Mutating a nanobody against a Caenispirillum beta flower protein

The target was the 4-fold beta flower domain-containing protein from Caenispirillum.

Target sequence: MTPIYDSRGYATAFVAPRGHIVSRTGRFLARITRGGNVHDLKGRHIGWWRDGHMKGHDGGVAGWTREARALPVTPPIVGDPPLAPGLGLSPTPAINDTPPIRPESKFAWSRYSL

Starting nanobody, numbered sequentially along the chain: QVQLVETGGGLVQPGGSLRLSCAASGFTFSDYAMGWARQVPGKGLEWVSYIRSDGDTLYQDSVKGRFTISRDNAKSTVYLQMNSLKPEDTAVYYCATPASGTGYRGYRYSWGQGTQVTVSS

This is the structural model for those sequences.
Amino acid sequence: MTPIYDSRGYATAFVAPRGHIVSRTGRFLARITRGGNVHDLKGRHIGWWRDGHMKGHDGGVAGWTREARALPVTPPIVGDPPLAPGLGLSPTPAINDTPPIRPESKFAWSRYSL
Amino acid sequence: QVQLVETGGGLVQPGGSLRLSCAASGFTFSDYAMGWARQVPGKGLEWVSYIRSDGDTLYQDSVKGRFTISRDNAKSTVYLQMNSLKPEDTAVYYCATPASGTGYRGYRYSWGQGTQVTVSS
Repeated sequence: MTPIYDSRGYATAFVAPRGHIVSRTGRFLARITRGGNVHDLKGRHIGWWRDGHMKGHDGGVAGWTREARALPVTPPIVGDPPLAPGLGLSPTPAINDTPPIRPESKFAWSRYSL
Repeated sequence: QVQLVETGGGLVQPGGSLRLSCAASGFTFSDYAMGWARQVPGKGLEWVSYIRSDGDTLYQDSVKGRFTISRDNAKSTVYLQMNSLKPEDTAVYYCATPASGTGYRGYRYSWGQGTQVTVSS
């Protein structure tokens, strides 16, 4: 599983199989769906996943991975990745919100994070 | 090893134009975003523009409508067309890519050596 880092270089989550996003302890937080749309467990749209990073609703970078290929910020240096957690039970699918219009990307971190 | 070589800088009068080029090697160019950042004397490094592998672009607000980024994947080259140049555009311009080459496990940009752009009467 791939760590997702915030602007401080703290690994807040992991990309899990089938597009799930899980916490450091393996709790399901969100899912990457068709078109890169990211929805939380209640089906609320929280951002867009593209090229190894997440864009928030404000157009800024809300999370990044070391696999990113088009990151419009300069991330902090990170050390060895944390151990990936064990996974719990997959959540029951929620009804997803209609995604909002994508904002233009910014050379900035989002005020939102995972 | 990732290498980025900028050319095309120089001295130009206000209102003039320049085209910067950045020849890239040591990575699969078509897989990565390419970008331009600039170092204004006495200030920090700031992003100017970047272009994704699929052609999507992003511009700093101060250069929108005046600067155009483009790429030629066959030549592994990224360009910055700079029109309507102003004295505040005077800087060293650096080409950049998130491609880190071999051996590095974190995320960082590879940078060229830079090219000087001077906009003055």

All structures and binding effects described here were predicted by computation, not measured in a laboratory.

The first step was Tyr107Asn, in the binder's CDR3 loop, where the tyrosine lay against target Trp64, Arg66, Ala68, Leu71 and Pro75. Predicted affinity fell, and the starting design remained the baseline. The variant could not be placed reliably, but asparagine was probably too small and polar to cover this largely nonpolar patch.

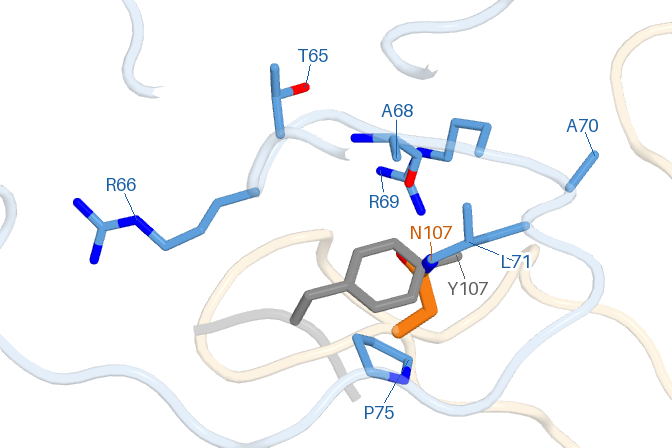
Tyr107Asn, with the old side chain gray, the new one orange and target residues, including Arg66, Leu71 and Pro75, blue. Dashes in these pictures mark polar contacts in a single prediction; the text counts only contacts that most of the models share.

Next, Leu58Tyr changed a CDR2 leucine that rested on target Ser105, Lys106 and Phe107. The calculation strongly disfavored it. No dependable complex emerged, though the site may have lacked room for a ring.

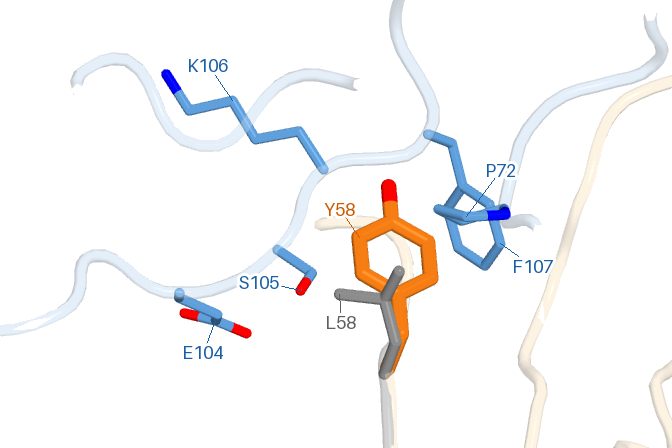
Leu58Tyr, overlaid on the baseline pose near target Ser105, Lys106 and Phe107.

Tyr109Ala trimmed a CDR3 tyrosine that hydrogen-bonded to the backbone of target Leu71 and touched Thr74. Predicted affinity decreased sharply. The binding geometry became uncertain, plausibly because alanine offered neither the ring nor the hydroxyl.

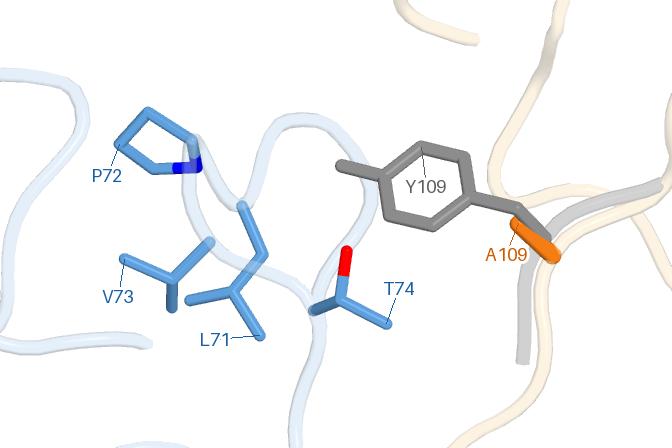
Tyr109Ala, overlaid on the baseline pose near target Leu71 and Thr74.

The fourth step paired Arg52Tyr in CDR2 with Arg108Met in CDR3. Binder Arg52 formed a salt bridge with target Asp51 and pressed against target Ala70 and the like-charged Arg50, while binder Arg108 had no steady contact. Predicted affinity rose greatly, and both mutations entered the baseline.

Tyr52 kept the packing against target Arg50 and Ala70, and Met108 found no lasting partner. Binder Leu58 and Gln60 gained contacts with target Pro72 and Phe107, respectively, while binder Tyr50 lost its hydrogen bond to target Ala70. Relief of charge repulsion was a likely benefit, but neither mutation was tested alone.

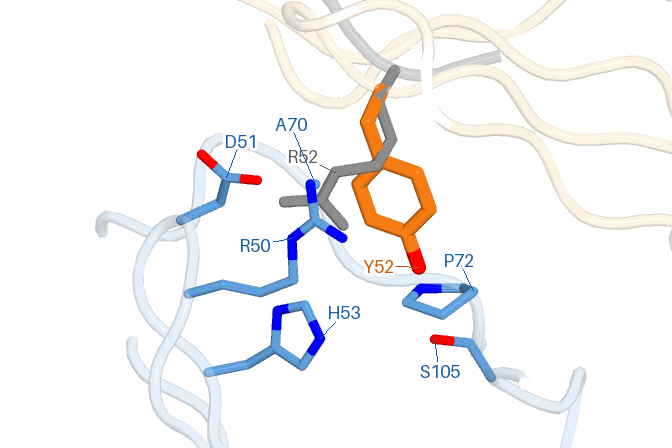
Arg52Tyr beside target Arg50, Asp51 and Ala70.

Tyr32Val and Tyr107His came next. Tyr32, in CDR1, leaned on target Arg69, while Tyr107 covered its patch and hydrogen-bonded to the backbone of target Ala68. The pair was predicted to impair binding severely. Valine only grazed target Arg69, and histidine retained just Pro75. Binder Ala33 lost its hold on target Arg69 and Ala70, and binder Tyr50 a hydrogen bond to target Leu71, suggesting that the loosening had spread.

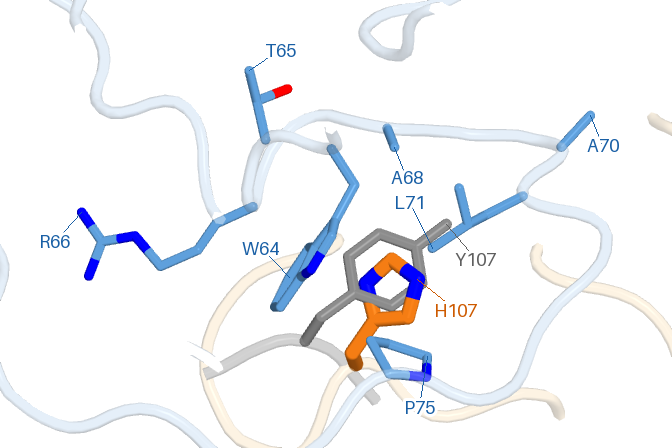
Tyr107His among target Trp64, Ala68, Leu71 and Pro75.

Leu58Met was combined with Gly103Arg. The leucine touched target Pro72 and Ser105 through Phe107, and the CDR3 glycine's backbone hydrogen-bonded to target Arg66. Predicted affinity fell steeply, with no trustworthy pose. The new arginine may have repelled target Arg66, or flexible methionine may have fitted less snugly.

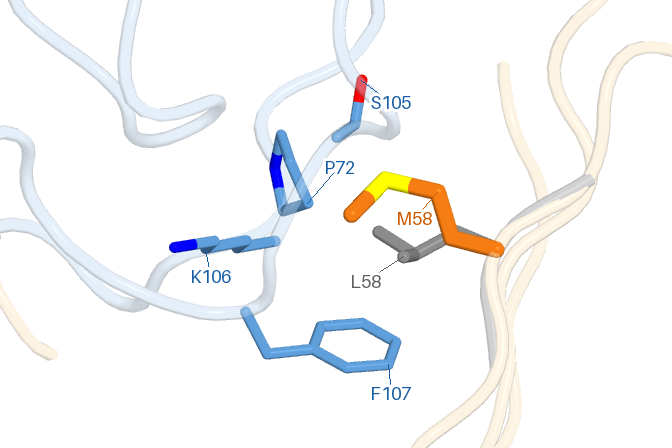
Leu58Met, overlaid on the baseline pose near target Pro72 and Phe107.

The seventh step joined Asp56Asn in CDR2 to Tyr104Asp in CDR3. Asp56 made a salt bridge with target Arg50, whereas Tyr104 merely brushed target Arg66 and Asp80. The calculation disfavored the pair. Asn56 kept only a faint contact with target Arg50, as did Asp104 with target Arg66. The lost salt bridge was a plausible cause, though not isolated.

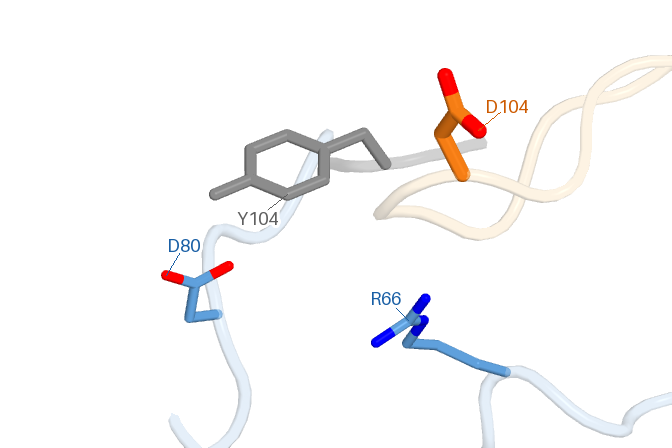
Tyr104Asp near target Arg66 and Asp80.

Gly103Tyr alone replaced the glycine whose backbone bonded to target Arg66. Predicted affinity decreased greatly. The new ring lay against that arginine, while binder Tyr107 lost contact with it. As with arginine at position 103, a bulky side chain may have distorted a loop that relied on glycine's flexibility.

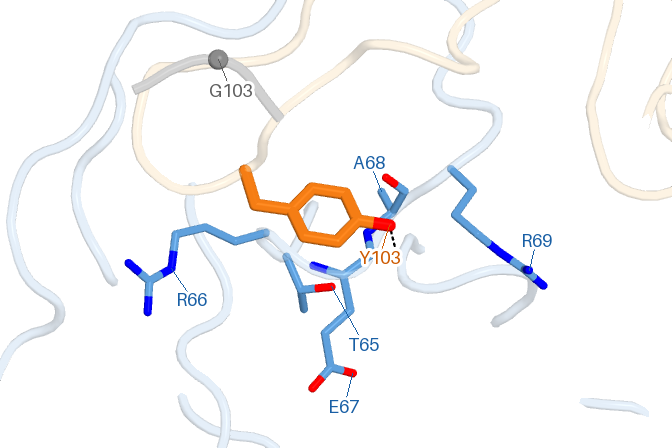
Gly103Tyr near target Arg66, with the old binder overlaid on the new pose.

Ser53Glu and Leu58Tyr both altered CDR2, where the serine skimmed target Asp51 and the leucine sat against target Pro72 and Ser105 through Phe107. This step was heavily disfavored and gave no reliable complex. Leu58Tyr had already been costly alone, and a glutamate near target Asp51 may have added repulsion.

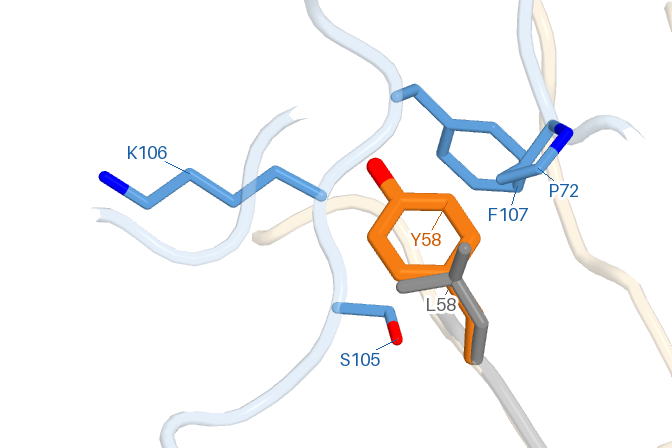
Leu58Tyr, overlaid on the baseline pose near target Pro72 and Phe107.

Tyr52Asn with Tyr109Ala changed the ring lying on target Arg50 and Ala70 and the residue bonded to the backbone of target Leu71. Predicted affinity fell far below the baseline, leaving the pose unresolved. Tyr109Ala could have explained this by itself, so the asparagine's effect stayed unknown.

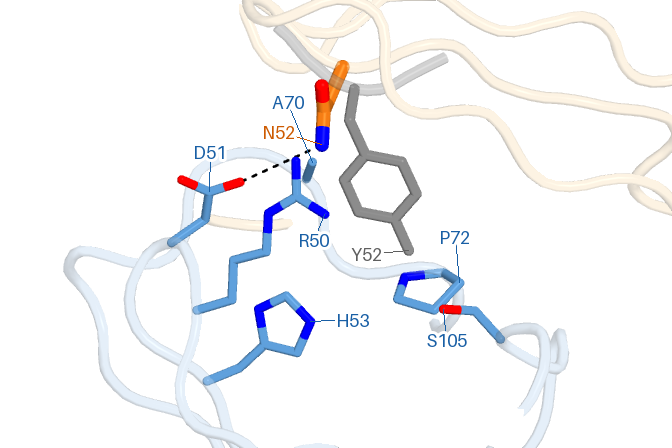
Tyr52Asn beside target Arg50, Asp51 and Ala70.

Leu58Gly and Tyr107Arg followed, replacing the leucine beside target Pro72 and Phe107 and the tyrosine spanning target Trp64, Arg66 and their neighbors. Together they were predicted to impair binding greatly. No convincing arrangement was found. Glycine presumably gave up nonpolar packing, while arginine brought positive charge toward target Arg66.

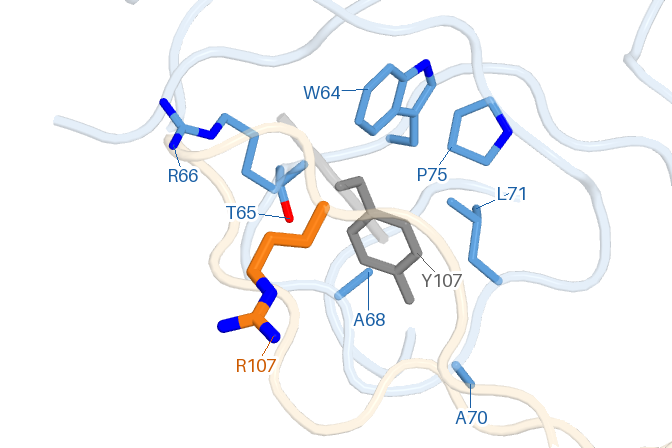
Tyr107Arg, overlaid on the baseline pose near target Trp64, Arg66 and Leu71.

The twelfth step made Thr102His and Tyr104Val in CDR3. Thr102 touched target Arg66 and hydrogen-bonded to its backbone, while Tyr104 grazed target Arg66 and Asp80. Predicted affinity was essentially unchanged, and the baseline was kept. His102 preserved the hydrogen bond, Val104's backbone added one to target Arg66, and binder Tyr52 gained one to target Ser105. Such bonds may bring little when they merely replace bonds to water.

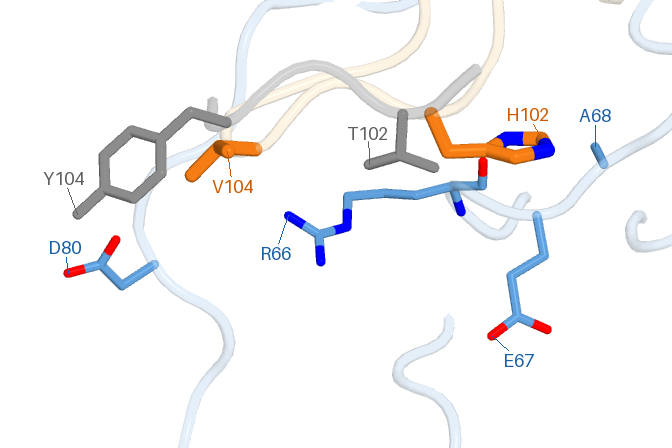
Thr102His and Tyr104Val near target Arg66 and Asp80.

Arg105Lys exchanged one positive CDR3 side chain for another, where the arginine had only glanced off target Val78. Predicted affinity increased, and this design became the baseline. Lysine formed a salt bridge with target Asp80, perhaps because its shorter side chain placed the charge better. The loop's packing also shifted: binder Tyr107 left target Trp64 and Arg66 for Ile77, and binder Met108 settled against target Arg66 and Ala68.

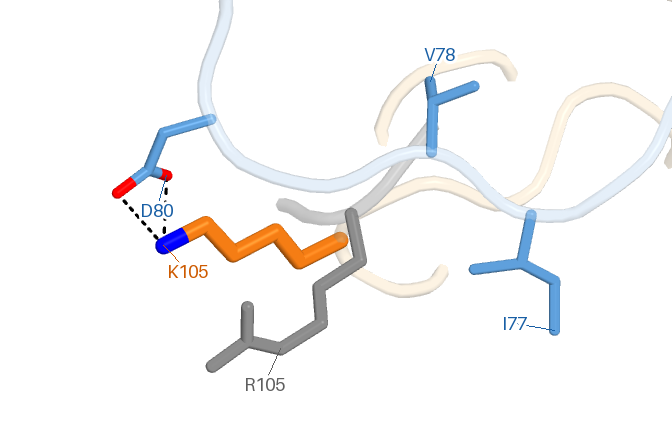
Arg105Lys near target Ile77, Val78 and Asp80.

Tyr52Asp was then paired with Tyr109Ala. Tyr52 rested on target Arg50 and Ala70, and Tyr109 bonded to target Leu71 while touching Pro75. The calculation strongly disfavored the variant and could not position it reliably. Any attraction between aspartate and target Arg50 apparently failed to offset losing both rings.

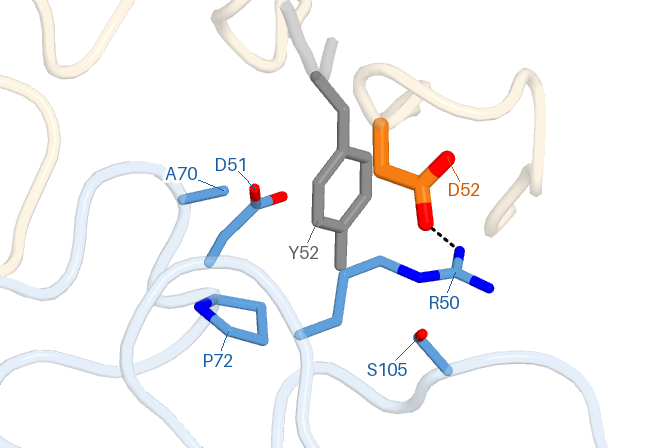
Tyr52Asp beside target Arg50, Asp51 and Ala70.

Tyr107Lys replaced the ring that now lay against target Ile77. Predicted affinity fell sharply, without a dependable pose. Like the earlier substitutions here, it suggested that a polar or charged side chain could not stand in for tyrosine's broad packing surface.

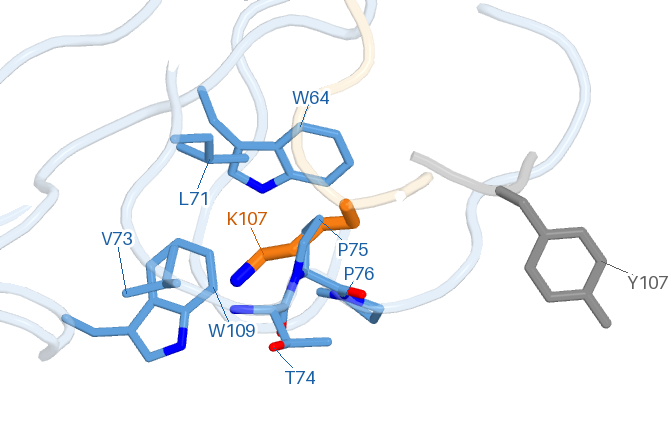
Tyr107Lys, overlaid on the baseline pose near target Trp64, Leu71 and Pro75.

Tyr59Val and Pro98Tyr changed a CDR2 tyrosine that scarcely reached target Phe107 and a CDR3 proline set against target Arg69. A large decrease in predicted affinity followed, and the new contacts were uncertain. Proline's rigidity may have shaped the loop, but the two effects could not be separated.

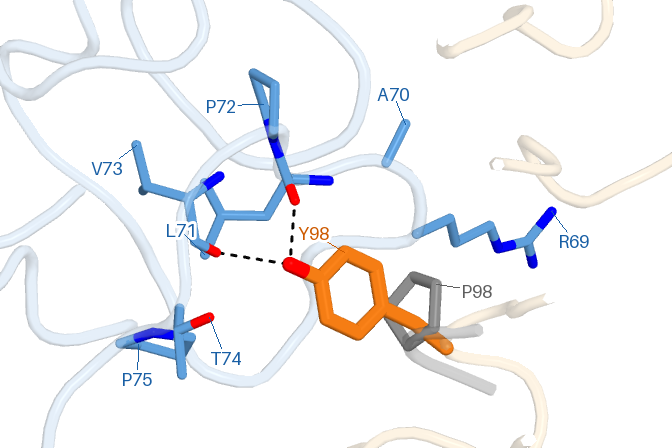
Pro98Tyr near target Arg69, Ala70 and Leu71.

Asp31Tyr altered a CDR1 aspartate that had originally formed a salt bridge with target Arg69 but now touched it only lightly. It was predicted to impair binding substantially. Tyrosine's contact was equally faint, so local packing did not explain the result. Binder Tyr107 returned from target Ile77 to Trp64 and Arg66, and binder Met108 lost target Arg66 and Ala68. That shift, or weaker charge attraction, may have mattered.

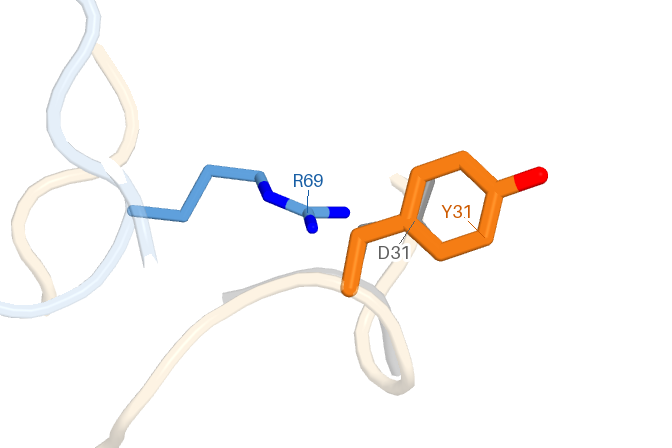
Asp31Tyr beside target Arg69.

Tyr52Glu and Tyr109Phe replaced the ring on target Arg50 and Ala70 and the tyrosine engaging target Leu71 and Pro75. Predicted affinity fell steeply, and no clear pose emerged. Phenylalanine lacked the hydroxyl that probably supplied the hydrogen bond, while glutamate put a negative charge near target Asp51. Either could have been responsible.

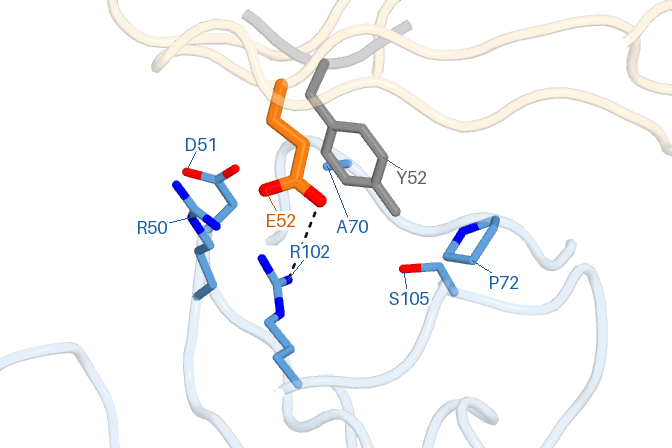
Tyr52Glu beside target Arg50, Asp51 and Ala70.

The best design overall carried Arg52Tyr, Arg105Lys and Arg108Met, and its predicted affinity was far above that of the starting nanobody.

Final sequence: QVQLVETGGGLVQPGGSLRLSCAASGFTFSDYAMGWARQVPGKGLEWVSYIYSDGDTLYQDSVKGRFTISRDNAKSTVYLQMNSLKPEDTAVYYCATPASGTGYKGYMYSWGQGTQVTVSS

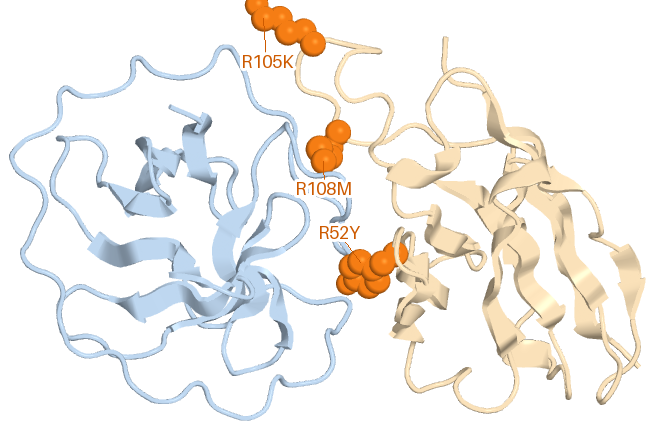
The final complex, with the target pale blue, the binder pale orange and the side chains changed by Arg52Tyr, Arg105Lys and Arg108Met as orange spheres.

The predictions favored a binder that held the target loop from Arg69 to Pro75, using hydrogen bonds from binder Ala33, Tyr50 and Tyr109 and packing from binder Tyr32, Trp47 and Pro98. Around this core, the favored design paired opposite charges: binder Asp54 and Asp56 with target Arg50, binder Lys64 with target Glu104, and binder Lys105 with target Asp80.

On the binder, the calculation also preferred aspartate at 31, leucine at 58, glycine at 103 and tyrosines at 107 and 109, with uncharged Tyr52 and Met108 favored as a pair over arginines. Positions 102 and 104 tolerated histidine and valine together. The predictions argued against adding bulk at 58 or 103, trading interface tyrosines for small or charged residues and, more tentatively, placing positive charge beside the target's arginines.